# Fitting a minibinder to an AraC-type domain

A binder that covers exposed strands and loops must bury their nonpolar side chains while replacing the hydrogen bonds that polar groups made with water. This site, on an AraC-type arabinose-binding/dimerisation domain-containing protein from Paenibacillaceae, posed that problem with methionines and prolines lying among charged residues.

Target sequence: MKLFNLESHLHEKDKYMAPLTAFEKTKVVQIQLTAGNGIPDHMANADLLIVVQKGIVVFEVAGERVELTPSQMLYMEPKEQHSLQAVDDVELLLIRVER

Starting minibinder, 93 residues: GREPTEEEVEEFKEKIRNSKTDEELMNIAMEVYRRFPGEEGGKEPKVSAKELFRRIKKFGAKDREEIKEFLEMTLEDSINTFSWFLSEAMKMQ

This is the structural model for those sequences.
Amino acid sequence: MKLFNLESHLHEKDKYMAPLTAFEKTKVVQIQLTAGNGIPDHMANADLLIVVQKGIVVFEVAGERVELTPSQMLYMEPKEQHSLQAVDDVELLLIRVER
Amino acid sequence: GREPTEEEVEEFKEKIRNSKTDEELMNIAMEVYRRFPGEEGGKEPKVSAKELFRRIKKFGAKDREEIKEFLEMTLEDSINTFSWFLSEAMKMQ
């Protein structure tokens, strides 16, 4: 069993991105962005689940805008182009599963 | 710039996995960044291998093994993802 403490780094950094854990074909990444910051268009060669811990982030997936909150989870298929931009300070988990 | 082939991606991932020093790992990453431009790369990195390692750690990774994992992951995803990650890391003065 491993317990992970999900701490905010945004008091020191505008952007934080680090691996949290990995097992089998799964990698979990912590991503934290201050308001207005984002990640430009890219894709993953894996299934992606996005869980927001705190804040609000807007994803653009194949031209469709989705506002993601802590009460929602976003799924994207491999190679779906996407970008994201923090509406307010956002802390999220990216769960990446290789096929 | 062109996209790397699947074979080139696997070759670089293996080099990353098998690297034995911080500097060796950074030299591999800088080679990919220089060789496959994407939107961000295709130019000479303006930092030394030692400085790049320090800046990637400042971005969030704790040690060489986490950096290897992240570099392999981003390279598998796309050259744009890889080059964006390195470009952002280089800004972490």

Every structure and outcome here was computed, and none was measured. Each variant was compared with the reference, meaning the best design so far. Edits always refer to the binder.

## Helix 4 and the loop after it

S78D, in the loop after helix 4, was predicted to bind more weakly and was dropped. Aspartate kept serine's contact with target M43 and added a hydrogen bond to its backbone, but binder F59 lost target M17. The new bond may not have repaid that loss.

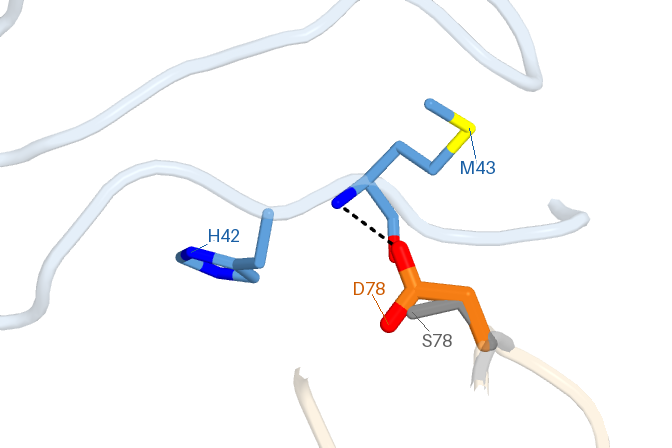
S78D beside target H42 and M43, with the old side chain gray, the new one orange and target residues blue. In every panel, a dashed line is a polar contact in that particular model; the text goes by what most predictions agree on, which may be fewer bonds.

With M73V, in helix 4, the design was predicted to bind far more weakly. Methionine had lain against target K27, V29 and R96, whereas the variant could not be placed reliably. Valine, short and branched near the backbone, may have lacked reach or disturbed the helix.

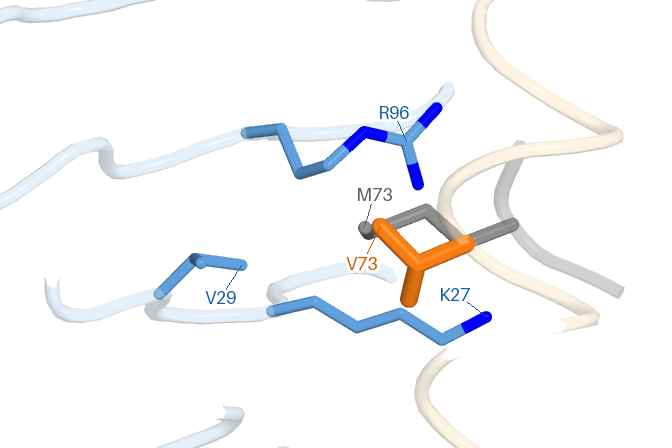
M73V with target K27, V29 and R96.

E66L, earlier in that helix, left predicted binding about the same and was not kept. Leucine extended glutamate's contact with target P19 to L20 and T21. However, the binder shifted, and its F59 left target K15 and M17 for K13, so gains and losses may have cancelled.

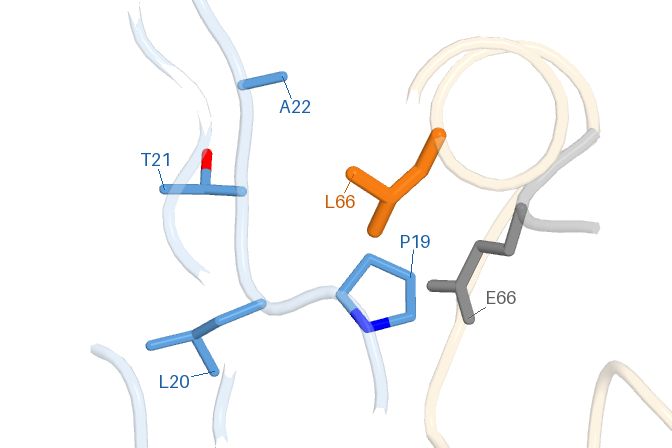
E66L with target P19, L20, T21 and A22.

The helix 4 edit F70S also made little predicted difference, and phenylalanine stayed. Its ring had covered target M17, A18, P19 and V29, while serine only grazed P19. The contacts did not explain why that loss was tolerated.

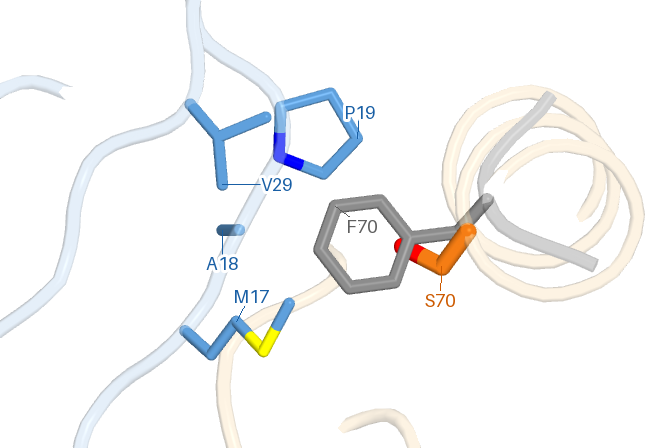
F70S with target M17, A18, P19 and V29.

## The flanking loops and helix 5

A61P, in the loop before helix 4, was predicted to bind more tightly and became the reference. Alanine had scarcely reached target A18; proline rested against target P19, although binder F59 lost target M17. Proline's ring probably supplied nonpolar contact while restricting the loop's motion.

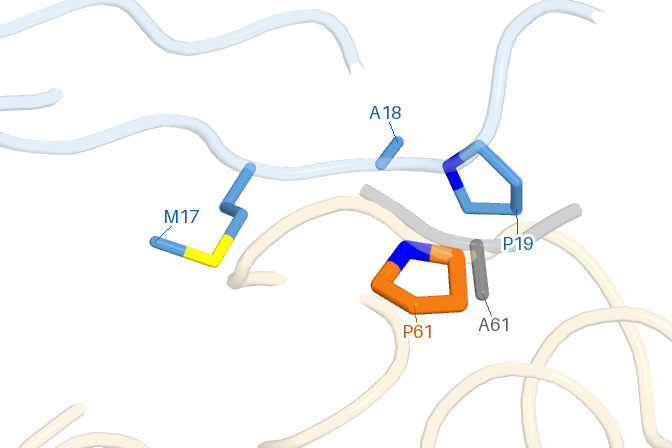
A61P with target M17, A18 and P19.

A variant combining the loop edit E40D with E88F in helix 5 was predicted to bind far more weakly. Binder E40 had only brushed target P40, while E88 had formed a salt bridge with target K15. No dependable binding arrangement emerged afterward. Losing the charge pair was a plausible cause, but neither edit was tested alone.

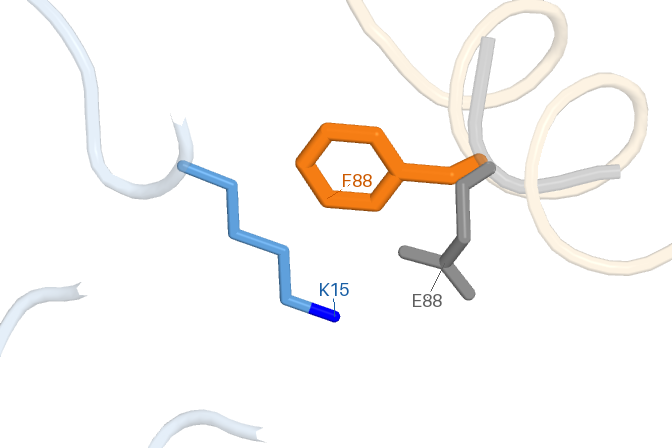
E88F with target K15.

Replacing the loop proline through P61V gave a design predicted to bind far more weakly. Valine still touched target P19, but binder F59 and E69 lost target K15 and K27, respectively. This suggested that proline's hold on the backbone mattered beyond its contact with P19.

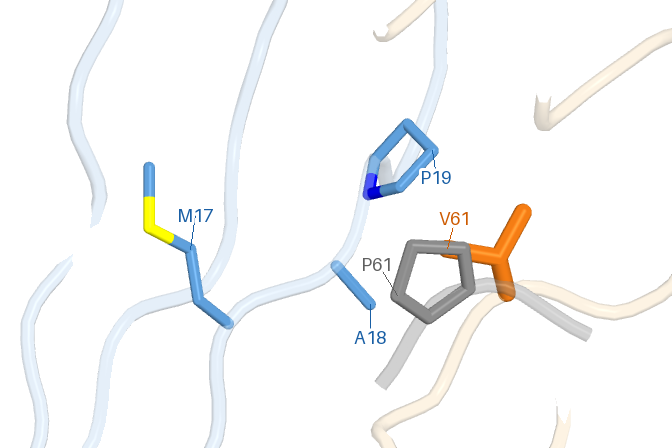
P61V with target M17, A18 and P19.

The loop variant E40Y was predicted to bind far more tightly and was carried forward. Where glutamate had hardly met target P40, tyrosine lay against it and hydrogen-bonded to the backbone of target D41. Binder F59 also regained target M17. An aromatic ring tipped with a hydroxyl seemed well suited to a proline beside exposed backbone.

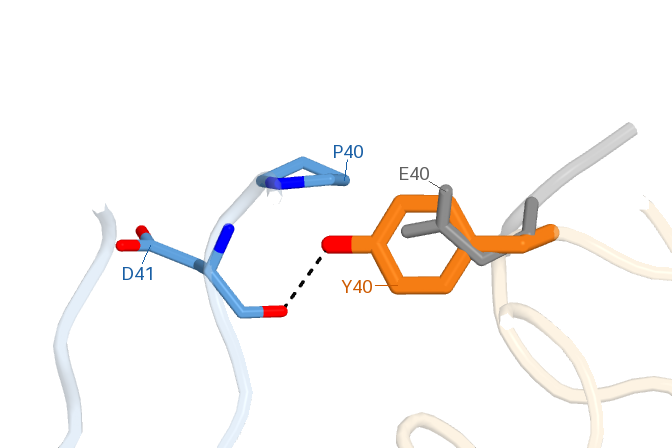
E40Y with target P40 and D41.

## Around the junction of helices 4 and 5

Together, the reversal Y40E and the helix 5 edit T81F left predicted binding roughly unchanged, so the reference stood. Glutamate touched target P40 without the bond to D41. Phenylalanine gave up threonine's bond to the target M43 backbone, kept H42 and reached M17 and I39. That broader nonpolar contact probably offset the loss of tyrosine.

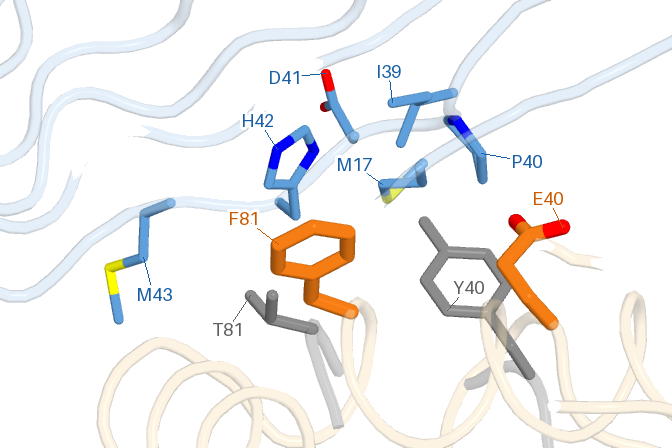
T81F and Y40E with target M17, I39, P40, D41, H42 and M43.

When S78D was paired with T81L, the design was predicted to bind more tightly, and both edits were kept. Aspartate added contact with target H42 and a bond to the M43 backbone, while leucine retained H42 but surrendered threonine's bond to M43. Since S78D alone had hurt the starting design, it may have needed to take over threonine's role, though T81L was never tried separately.

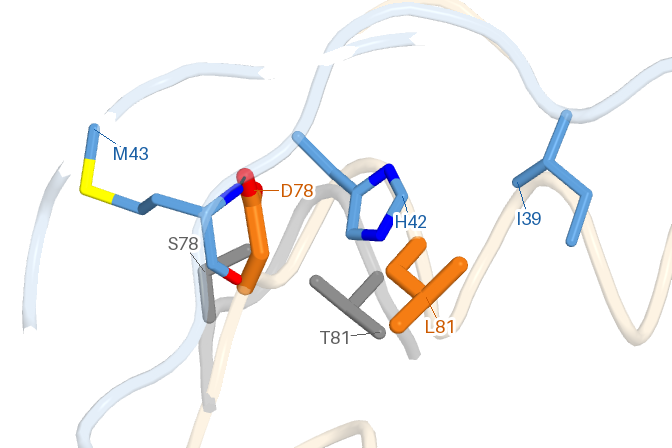
S78D and T81L with target I39, H42 and M43.

D77Y, at the end of helix 4, was predicted to bind far more weakly. Aspartate had made a salt bridge with target R96 and a hydrogen bond to the N45 backbone. Tyrosine touched target H42, A44 and R96 but made neither bond. Binder E76 paired with R96 instead, losing N45 and approaching the like-charged target E98, apparently a poor exchange.

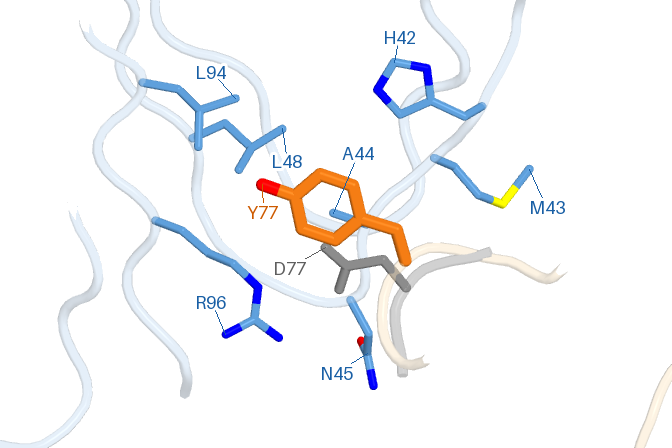
D77Y with target residues including H42, A44, N45 and R96.

## Along helix 4 and its neighbours

Predicted binding barely moved with M73L, so methionine remained. Leucine kept target K27 and R96 but lost V29. Unlike valine, it offers moderate reach and sits comfortably in helices, which may explain the tolerance.

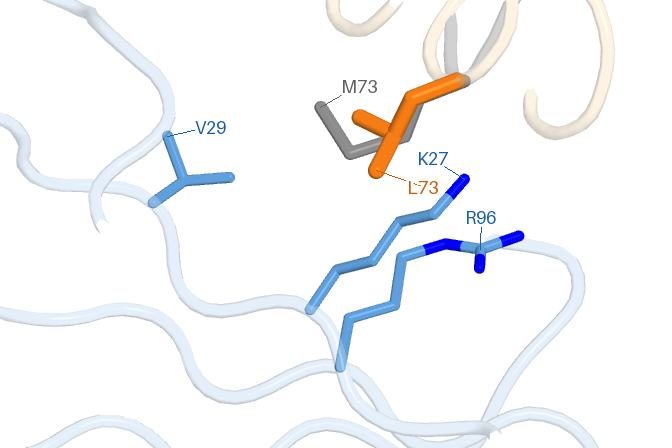
M73L with target K27, V29 and R96.

The F70M variant was predicted to bind more tightly and became the reference. Phenylalanine by then contacted target M17 and P19; methionine added A18, and binder F59 gained target Y16. As serine had been tolerated earlier, a flexible fit against this strand probably counted for more than bulk.

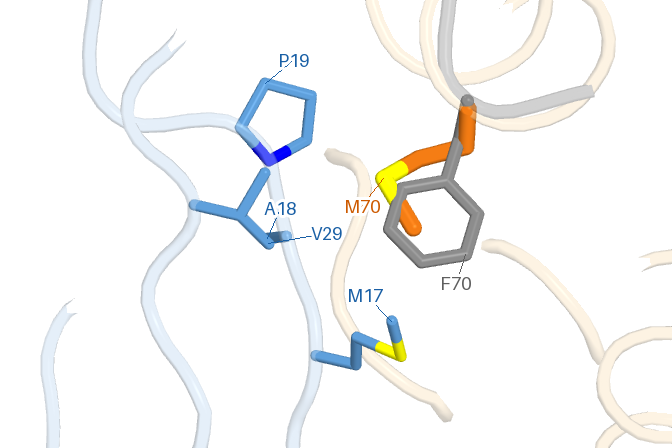
F70M with target M17, A18, P19 and V29.

With D77N, the binder was predicted to bind more weakly. Asparagine preserved the bond to the target N45 backbone but reduced the R96 salt bridge to a hydrogen bond, and binder E76 again lost N45 and neared target E98. Because the two side chains are so similar in shape, the missing charge was the likely cause.

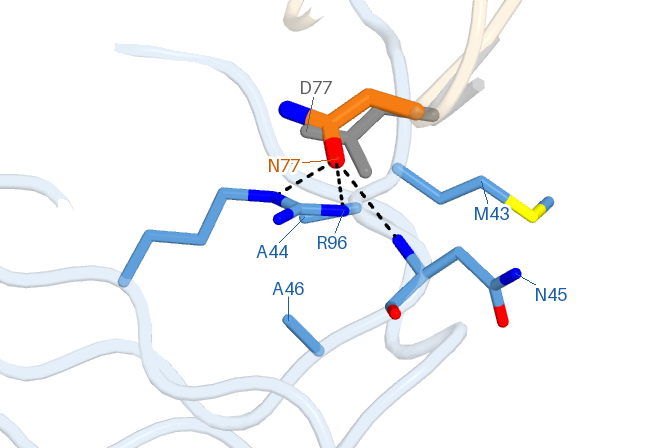
D77N with target M43, A44, N45, A46 and R96.

Shortening a helix 4 side chain through E69D had little predicted effect and was not adopted. Glutamate had rested on target P19, whereas aspartate only skimmed P19 and K27, suggesting that this contact contributed little.

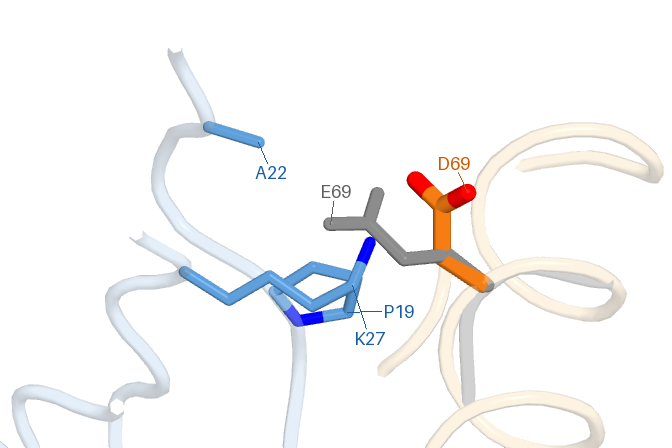
E69D with target P19, A22 and K27.

E66R in helix 4 and E88L in helix 5 together gave a variant predicted to bind more weakly. Arginine kept the contact with target P19, while leucine touched K15 without glutamate's salt bridge. Binder F59 also came away from target K15, Y16 and M17. Losing the bridge may have mattered, but either edit could have been responsible.

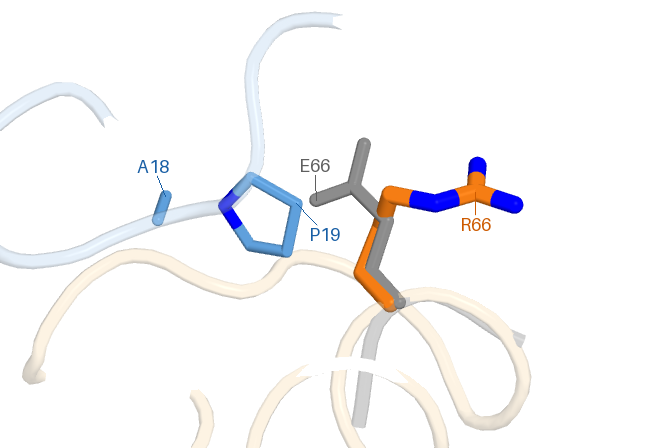
E66R with target A18 and P19.

In the loop before helix 4, P61K was predicted to bind far more weakly. Proline had met target P19, but lysine found no lasting partner. It presumably sacrificed both the nonpolar contact and the backbone restraint.

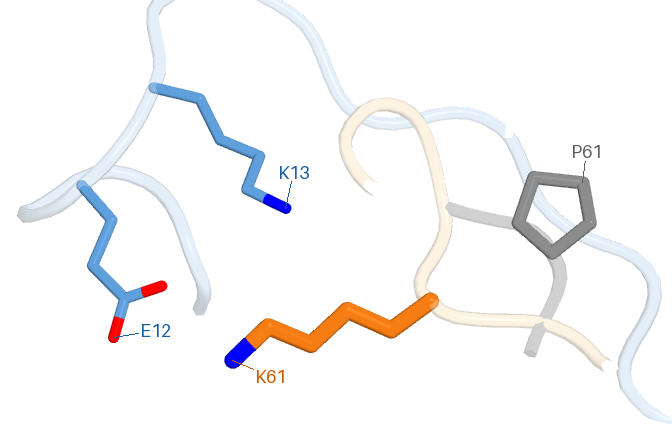
P61K with target E12 and K13, the old binder laid onto the new pose.

E69Q left predicted binding essentially level, and the reference was retained. Glutamine lay against target P19 as glutamate had, so this position appeared not to need a charge.

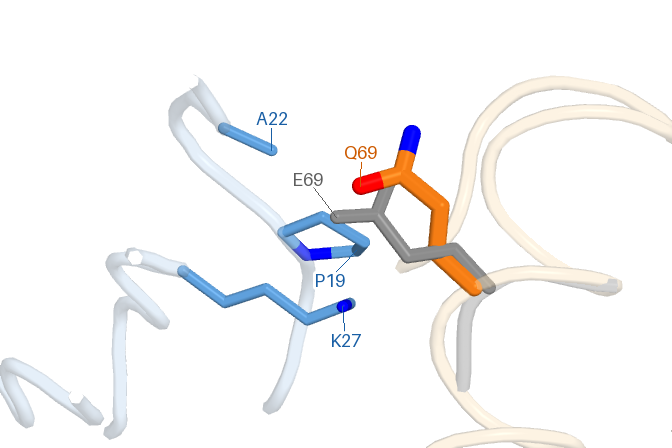
E69Q with target P19, A22 and K27.

## The whole interface

The best design carried E40Y, A61P, F70M, S78D and T81L. It was predicted to bind far more tightly than the start, with a confidently modelled interface.

Final sequence: GREPTEEEVEEFKEKIRNSKTDEELMNIAMEVYRRFPGEYGGKEPKVSAKELFRRIKKFGPKDREEIKEMLEMTLEDDINLFSWFLSEAMKMQ

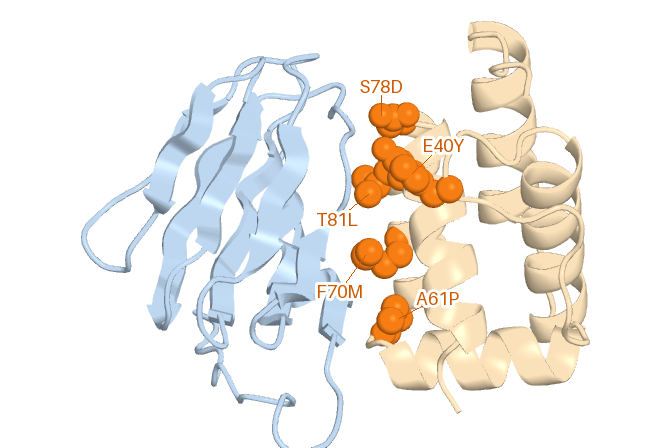
The final complex, with the target pale blue, the binder pale orange and side chains that differ from the start as orange spheres.

Along the target strand from M17 to P19, the predictions favored a rigid proline at binder position 61 and a flexible methionine at 70. Facing target K27 and R96, position 73 accepted methionine or leucine. Against the target loop from P40 to M43, they favored tyrosine at 40 and aspartate at 78 paired with leucine at 81, combining close packing with hydrogen bonds to the backbone. Binder F59, W84 and F85 also covered target M17, though they were never edited.

The predictions favored keeping binder D77 opposite target R96 and, less certainly, E88 opposite target K15, while position 69 tolerated conservative changes. They argued against valine at 73, valine or lysine at 61, and trading the charge at 77 for either bulk or a neutral lookalike.